# Side-chain choices for a minibinder against a DUF3304 protein

The target is a DUF3304 domain-containing protein from Pseudomonadaceae.

Target sequence: MAFQSLGDRWRSLTGSQKIFLKLLGWGLPVAAYFIWQYSRMPGAMLYVHNQTDRPIFSYFVNDNWGGNATANGGGGATCCWRIEGKTLKVDWIKSRTGAQARQGIKQETLSIEIPNPPRQPSDRYLHVHFFPGDQVRLAWSANLDTPYENLKEAPTVQATKDREAQSR

Starting binder: DYESFVKQSKLIVDMIEEDGFNYSKEDVLKAIKGNMQQLYAEIVKHGGKNPELLAAYARLEKLREEVKSQ

Predicted starting complex, target first:
Amino acid sequence: MAFQSLGDRWRSLTGSQKIFLKLLGWGLPVAAYFIWQYSRMPGAMLYVHNQTDRPIFSYFVNDNWGGNATANGGGGATCCWRIEGKTLKVDWIKSRTGAQARQGIKQETLSIEIPNPPRQPSDRYLHVHFFPGDQVRLAWSANLDTPYENLKEAPTVQATKDREAQSR
Amino acid sequence: DYESFVKQSKLIVDMIEEDGFNYSKEDVLKAIKGNMQQLYAEIVKHGGKNPELLAAYARLEKLREEVKSQ
């Protein structure tokens, strides 16, 4: 017994069944494309806040260069990165001032993985805060205002979550 | 803004000249690459006519070649 071809099955369908299948076959890929486009987060800027007395030679988030920063200072923003994932890898190189070098303080290269904080589509900035004790805090926001402004030390895990929710 | 990238390029050079023995070659080249990419985008945005951007880019090119030769 010969198998039924797709052409034979197509001819046995009613007009309304043919219309339905055509809408499904064409409409599904179109809908998937638009869903994918609207579900993608936009590109992001990295913006650094160094709340330590050590200069930062360089830092990276998921291997995207964020720039450098003076001690107790901010750097500029770098653009334009795809920063995605359940966790984000932060790498940074702690430098030293001339005075710190004379005290025998050494340069250090550090790495940590941090859960990616909640992000809304309007959030174009990933703020990266460096705190004493090699503590790093991340927050998404729509502007240059920092959710961790004027802090001298890293907030606790719960306070970090509260600030991330507030920056949202 | 572009002035930040120019300032960062000078800082990279100063840090390496003062203390380059304490940085790994790989870390230095990654930082130079990142800064040059940002400077290049600004150079294109400014039509290739901003001498401060061109000088910063050239400074990093020279440093990159010096680091590679070590």

All structures and binding outcomes here are computed predictions, and none comes from an assay.

## Helix 1 and the loop after it

Round 1 puts methionine in place of Gln8, on the binder's first helix. Probably, this leaves the binder holding the target more tightly, according to the prediction. Gln8 touches only target Asn68, hydrogen bonding through both its backbone and its side chain. Met8 gives up the side-chain bond, keeps the backbone one, and spreads across target Trp65, Gly67, Asn68 and Gly76, while binder Leu11 picks up target Ala69. A flexible nonpolar chain seems to suit this surface of aromatic ring and glycine backbone. The variant becomes the parent, the design that later rounds build on and are compared with.

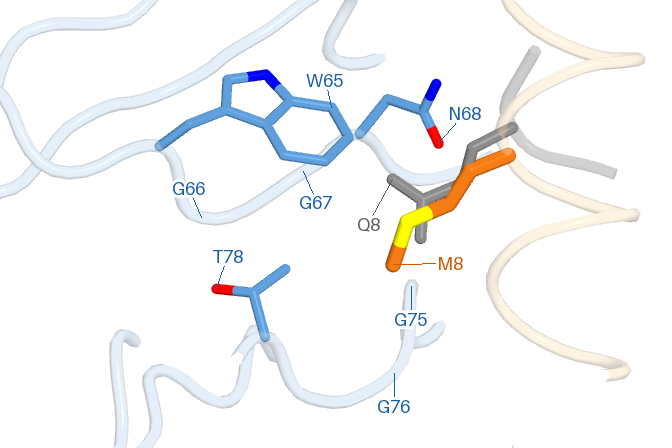
Methionine (orange) in place of Gln8 (gray), with target residues in blue, including Trp65, Gly67, Asn68 and Gly76. Only one of the repeated predictions is pictured each time, with dashes for its possible hydrogen bonds; only those that persist from model to model count as bonds in the text.

Round 2 puts leucine in place of both Asn22 and Tyr23 in the binder's loop. This variant is predicted to be a much weaker binder than the parent, and is dropped. Asn22 only grazes the target, whereas Tyr23 lies against target Phe57, Ile93 and Gln107 and hydrogen bonds to Ser95. Losing the ring is the likelier cause, though the variant has no reliable bound structure to inspect.

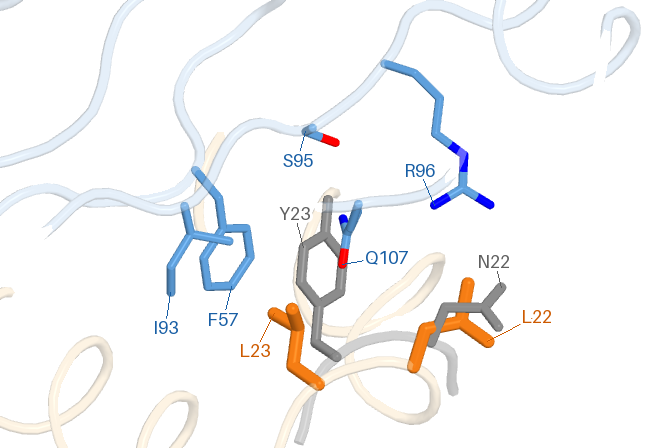
Leucines in place of Asn22 and Tyr23, with target Phe57, Ile93, Ser95, Arg96 and Gln107.

## The acidic patch and the Asn68 region

Round 3 brings lysine in place of Asp14 and arginine in place of Lys30. Here is the call: predicted binding is up, and both substitutions enter the parent. Binder position 14 makes no lasting contact either way. On helix 2, Arg30 rests on target Phe60 as lysine does, but adds salt bridges to target Asp63 and Asp91. Its broad guanidinium group can engage both carboxylates, which plausibly explains the gain, although Lys14 is not tested separately. Binder Asp27 also gains a hydrogen bond to target Thr109, while binder Phe5 and Leu11 lose some packing.

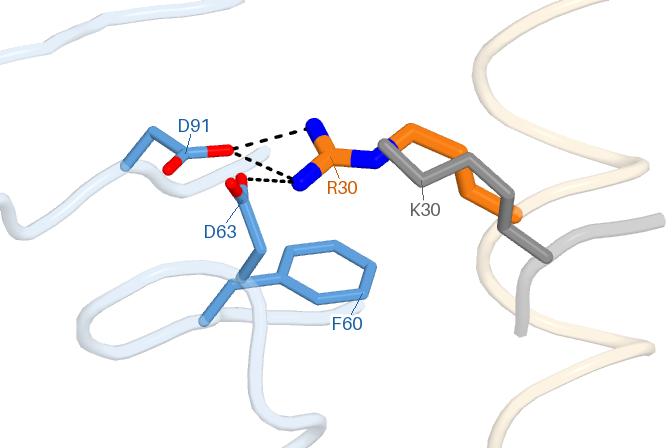
Arginine in place of Lys30, with target Phe60, Asp63 and Asp91.

Round 4 tries isoleucine in place of Met8 and lysine in place of Arg30. Under this variant, interaction with the target is expected to be strongly disfavoured. Ile8 retains only target Trp65, losing even the backbone bond to Asn68, perhaps because a short, branched chain cannot lie as methionine does. Lys30 still meets target Phe60 but forms neither salt bridge, so positive charge alone appears insufficient to make them. Either loss could contribute.

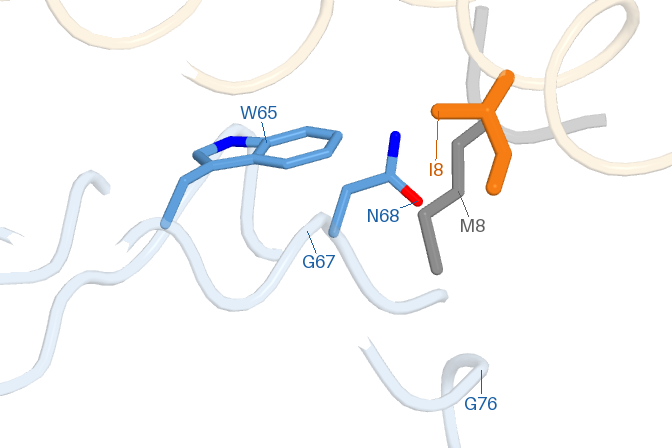
Isoleucine in place of Met8, with target Trp65, Gly67, Asn68 and Gly76.

Round 5 has phenylalanine in place of Tyr23 and valine in place of Arg30. On the prediction, this pair may well bind far less tightly than the parent, and it finds no convincing position on the target. Phenylalanine lacks the hydroxyl that bonds to target Ser95, and valine has neither the reach nor the charge for the target's aspartates. This round cannot separate the two effects.

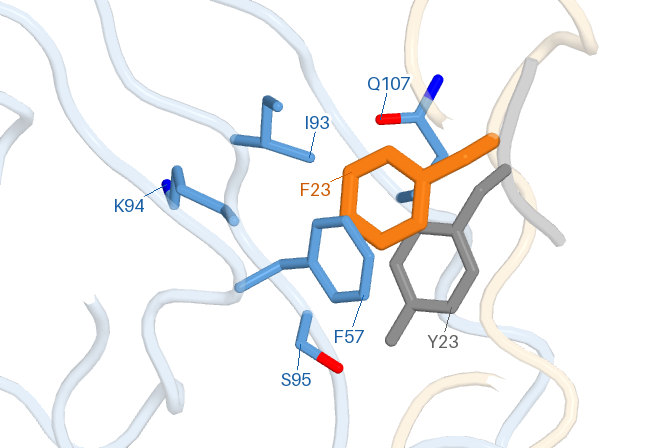
Phenylalanine in place of Tyr23, laid onto the parent's pose, with target Phe57, Ile93, Ser95 and Gln107.

In round 6, with histidine in place of Leu11 and glutamine in place of Arg30, the binder is predicted to grip the target much worse. No dependable complex emerges, so any explanation rests on the parent's contacts. Histidine brings a polar ring to where leucine leans on target Asn68, and neutral glutamine cannot replace arginine's salt bridges. The parent stays as it is.

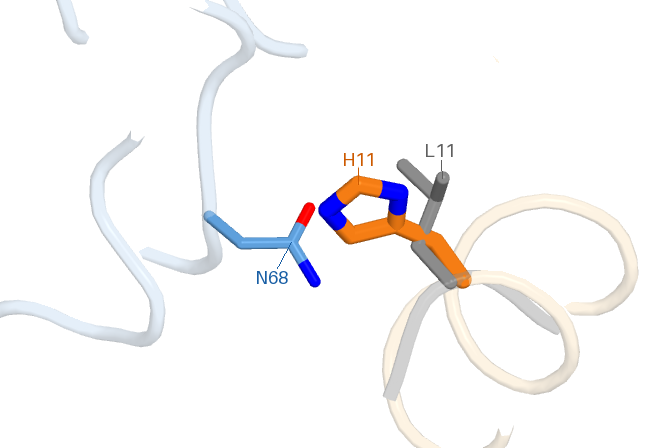
Histidine in place of Leu11, laid onto the parent's pose, with target Asn68.

## Around target Phe57 and Trp65

Round 7 puts glutamine in place of Ser4 and methionine in place of Ile12, both on helix 1. As modelled, this probably leaves the binder attached more tightly, and the variant becomes the parent. Ser4 hardly reaches target Gly76, while the longer Gln4 hydrogen bonds to the backbone of target Ala77. Met12 keeps isoleucine's contact with target Phe57 and extends to Trp65, spanning both rings. Binder Met8 also gains target Thr78. Extra reach at either position could account for the improvement.

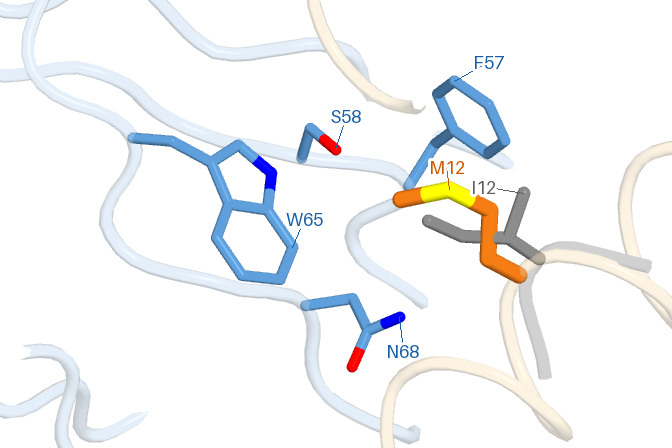
Methionine in place of Ile12, with target Phe57, Ser58, Trp65 and Asn68.

Round 8 tests phenylalanine in place of Tyr23 by itself. In computed binding this variant is about the same as the parent, which keeps its tyrosine. The ring still sits against target Phe57, Ile93, Ser95 and Gln107, and only the hydrogen bond to Ser95 disappears. The hydroxyl therefore looks dispensable, which points to Val30 as the main problem in round 5.

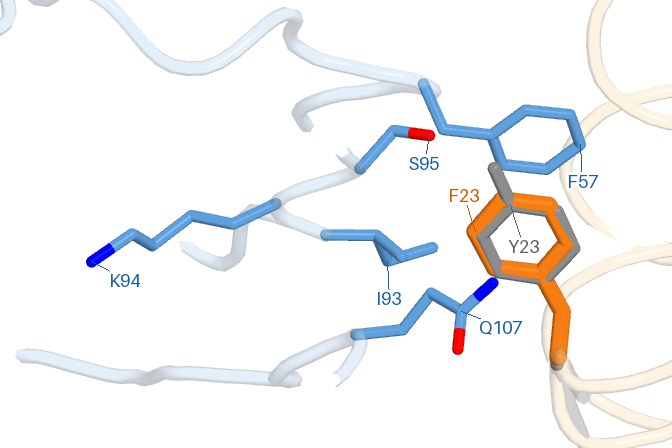
Phenylalanine in place of Tyr23, with target Phe57, Ile93, Ser95 and Gln107.

Round 9 combines serine in place of Leu11 with arginine in place of Gly34. The call is that predicted binding is sharply down, with no trustworthy placement of the binder. In the parent, Leu11 covers target Asn68, Ala69 and Thr70, a stretch serine is probably too small to span. Gly34, on helix 2, just brushes target Trp65, so arginine there may crowd the ring.

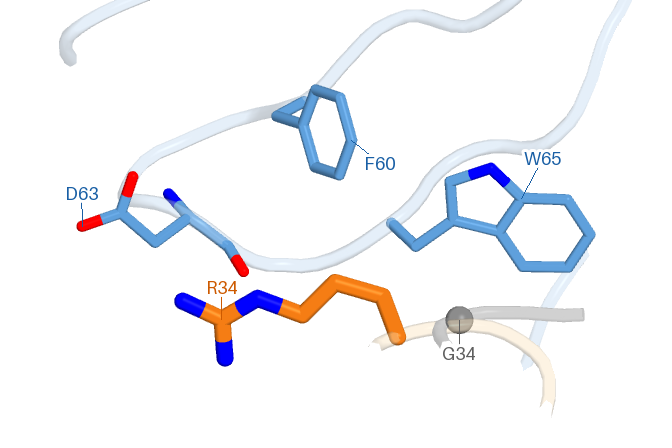
Arginine in place of Gly34, with target Phe60, Asp63 and Trp65.

Round 10 puts methionine in place of both Arg30 and Gln37. Under these substitutions, modelled interaction with the target is heavily disfavoured. Met30 preserves the packing against target Phe60 but cannot pair with Asp63 or Asp91. Position 37 gives up only a faint touch on target Trp81, although binder Gln38 loses that ring too. The missing salt bridges are the likeliest explanation, in line with the earlier replacements of Arg30.

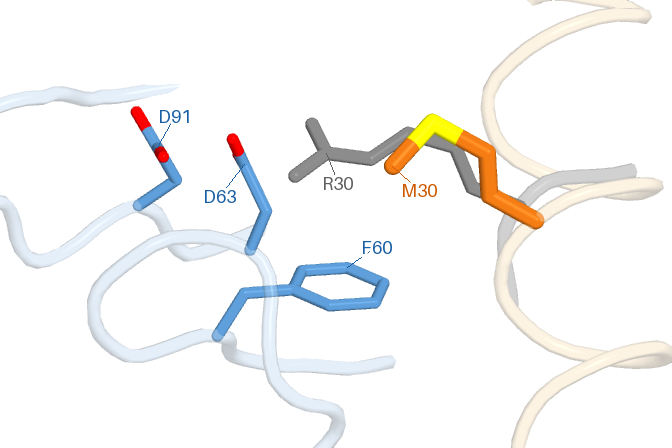
Methionine in place of Arg30, with target Phe60, Asp63 and Asp91.

Round 11 uses leucine in place of Phe5 and methionine in place of Leu11. Taken as a pair, they may well leave predicted binding as tight as the parent's, and neither is kept. Met11 covers the same target residues as leucine, Asn68 through Thr70, suggesting that either nonpolar chain serves. Position 5 shifts from target Thr78 to Trp65. Elsewhere on the binder, Gln4 loses its hydrogen bond, Met8 sheds some packing and Arg30 comes near the like-charged target Lys89, without evident net cost.

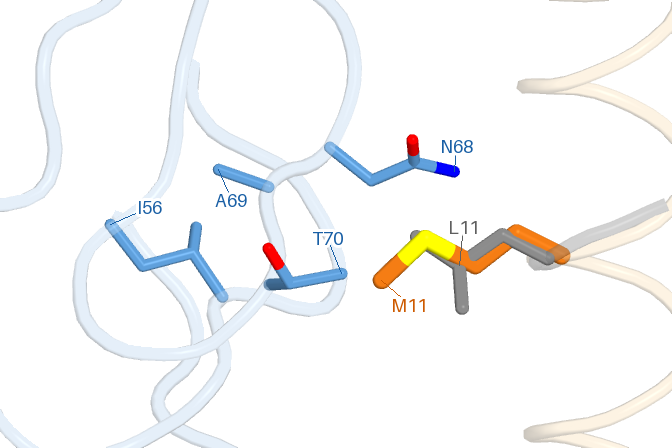
Methionine in place of Leu11, with target Ile56, Asn68, Ala69 and Thr70.

In round 12, with leucine in place of both Asp19 and Tyr23, the binder is expected to grip far worse. Leu19 trades a salt bridge with target Arg96 for packing and a backbone hydrogen bond to the same residue. Leu23 reaches only target Gln107, leaving Phe57, Ile93 and Ser95. Binder Met8 and Gln38 also lose some packing. Together with rounds 2 and 8, this suggests that position 23 needs a broad aromatic face, though the lost salt bridge may share the blame.

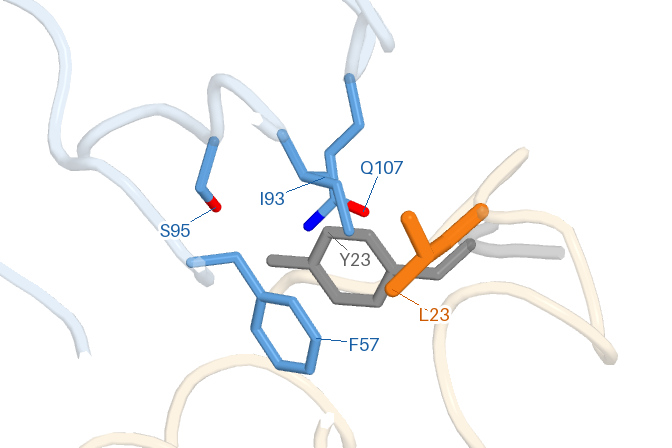
Leucine in place of Tyr23, with target Phe57, Ile93, Ser95 and Gln107.

## The face of helix 2 and the start of helix 1

Round 13 puts leucine in place of Ala31 and histidine in place of Gln38. Probably, this leaves the binder holding much less tightly, and the prediction offers no settled complex. In the parent, little Ala31 sits directly against target Phe57, where leucine may not fit. Gln38 contacts target Trp65, Thr78 and Trp81 and hydrogen bonds to the backbone of Cys79, a geometry that a stiffer histidine may fail to reproduce.

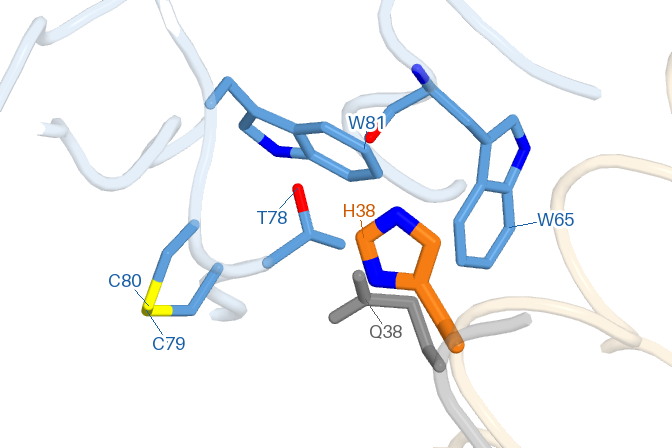
Histidine in place of Gln38, laid onto the parent's pose, with target Trp65, Thr78, Cys79 and Trp81.

Round 14 has valine in place of Phe5 and leucine in place of Ile16. This variant is predicted to be essentially no different from the parent, and is not carried forward. Leu16 meets target Phe57 just as its isomer does. Val5 loses touch with target Thr78, and binder Gln4 loses its bond to target Ala77, so both contacts appear to contribute little.

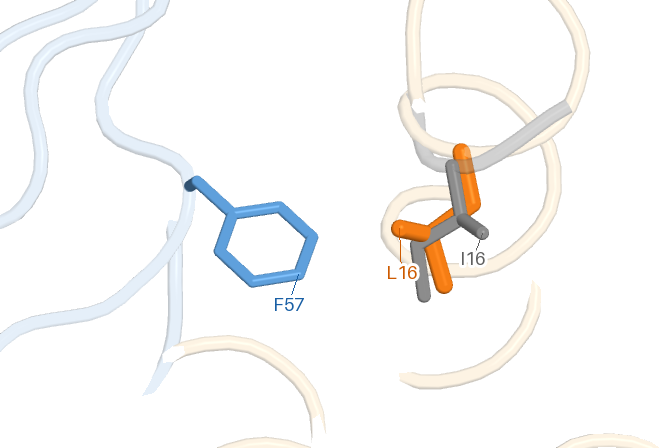
Leucine in place of Ile16, with target Phe57.

Round 15 pairs leucine in place of Phe5 with glutamate in place of Gly20. Here the computed call is that binding is flat, so the parent stands. Leu5 again exchanges target Thr78 for Trp65, while binder Gln4 loses its hydrogen bond and Met8 its contact with target Thr78. Position 20 in the binder's loop has no steady partner before or after, which may be why it accepts a charge.

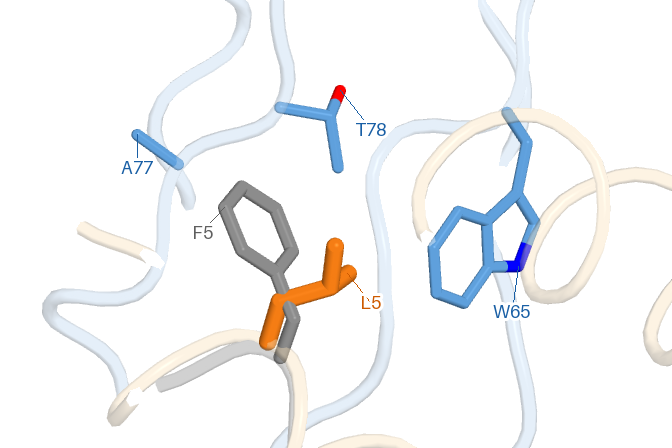
Leucine in place of Phe5, with target Trp65, Ala77 and Thr78.

Round 16 tries valine in place of Met8 and alanine in place of Arg30. Under this variant, interaction is predicted to be greatly disfavoured, and the bound arrangement is uncertain. Valine is probably too short for methionine's patch around target Trp65, Asn68 and Gly76, and alanine offers no charge to the target's aspartates. As in round 4, the damage cannot be divided between the positions.

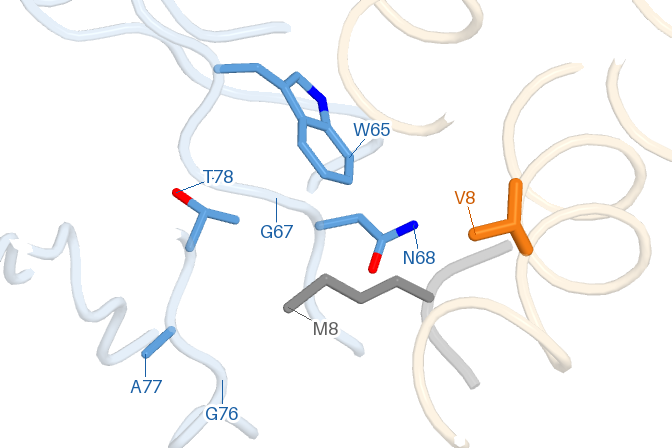
Valine in place of Met8, laid onto the parent's pose, with target Trp65, Gly67, Asn68, Gly76 and Thr78.

Round 17 puts serine in place of Gln4 and leucine in place of Phe5. As modelled, this variant may well bind as tightly as the parent, which is retained. Ser4 lacks the hydrogen bond to target Ala77, and Leu5 moves to target Trp65. Binder Met8 loses target Thr78, while binder Asn22 gains target Arg96. Since reversing position 4 has no apparent cost here, Met12 is the likelier source of the gain in round 7.

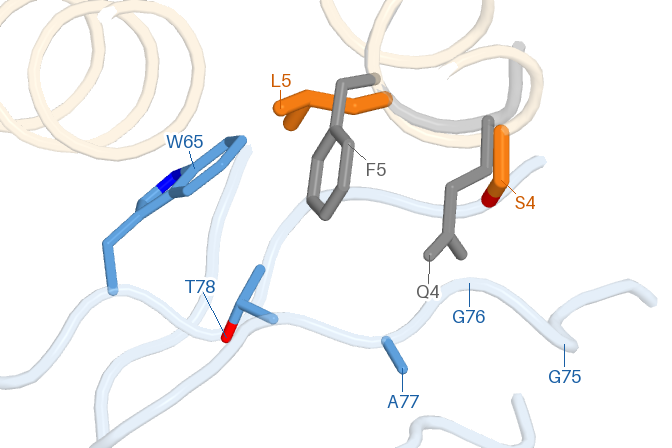
Serine in place of Gln4 and leucine in place of Phe5, with target Trp65, Gly76, Ala77 and Thr78.

In round 18, with asparagine in place of Phe5, the binder's predicted grip is about the same, and the parent is unchanged. The packing against target Thr78 gives way to a glancing contact with Ala77, and binder Gln4 again loses its hydrogen bond. Exchanging a large ring for a small polar group so cheaply suggests that position 5 is peripheral.

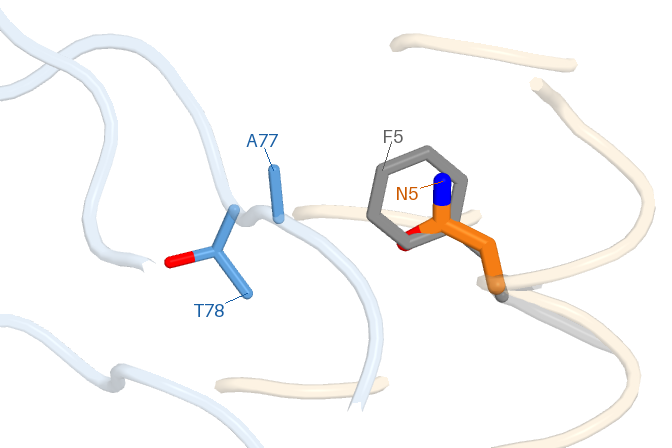
Asparagine in place of Phe5, with target Ala77 and Thr78.

Round 19 puts arginine in place of Ala31. Probably, going by the prediction, this leaves the binder far more loosely bound, so alanine stays. Alanine touches only target Phe57, whereas arginine also bonds to that residue's backbone and reaches Ser58, Phe60 and Ile93. However, binder Met8 loses its packing against target Asn68 and Thr78, and binder Asp27 loses its bond to target Thr109. The bulky chain seems to disturb how both helices sit, so added local contacts can come at the expense of the whole interface.

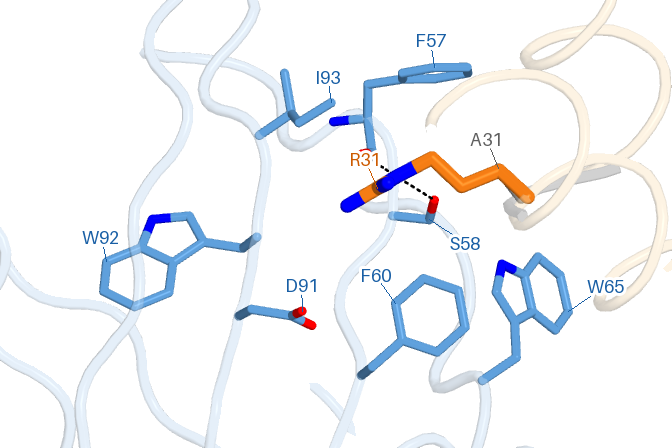
Arginine in place of Ala31, with target Phe57, Ser58, Phe60 and Ile93.

## The whole interface

The best design is the parent from round 7, predicted to bind far better than the starting sequence. It carries Gln4, Met8, Met12, Lys14 and Arg30.

Final binder: DYEQFVKMSKLMVKMIEEDGFNYSKEDVLRAIKGNMQQLYAEIVKHGGKNPELLAAYARLEKLREEVKSQ

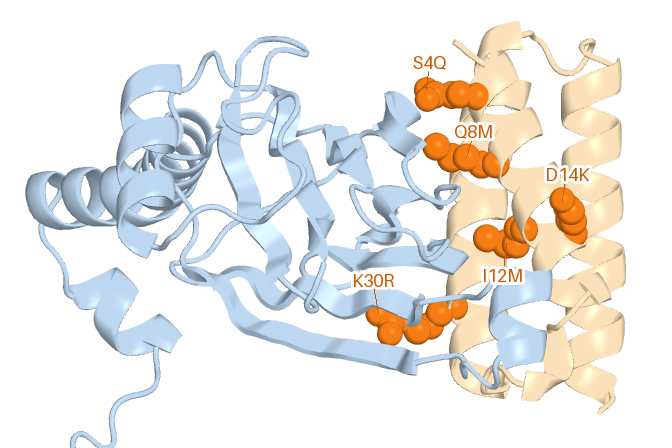
The final complex, with the target pale blue, the binder pale orange and the side chains that differ from the start as orange spheres.

The predictions favour long, flexible nonpolar chains at binder positions 8 and 12, where methionines together cover target Trp65, Phe57 and the surface around Asn68. They favour arginine at binder position 30, lying on target Phe60 and pairing with Asp63 and Asp91. Every variant that replaces it fares much worse, though each also carries another substitution. Binder position 23 appears to need an aromatic ring, either tyrosine or phenylalanine, and position 31 a small residue such as alanine.

Similar nonpolar chains are tolerated at binder positions 11 and 16, and positions 4, 5 and 20 look permissive. The things to avoid are short, branched chains at 8, leucine at 23, loss of arginine at 30 and bulk at 31. Binder Asp19, Gly34 and Gln38 are safest left alone, although the predictions against changing them come only from paired substitutions.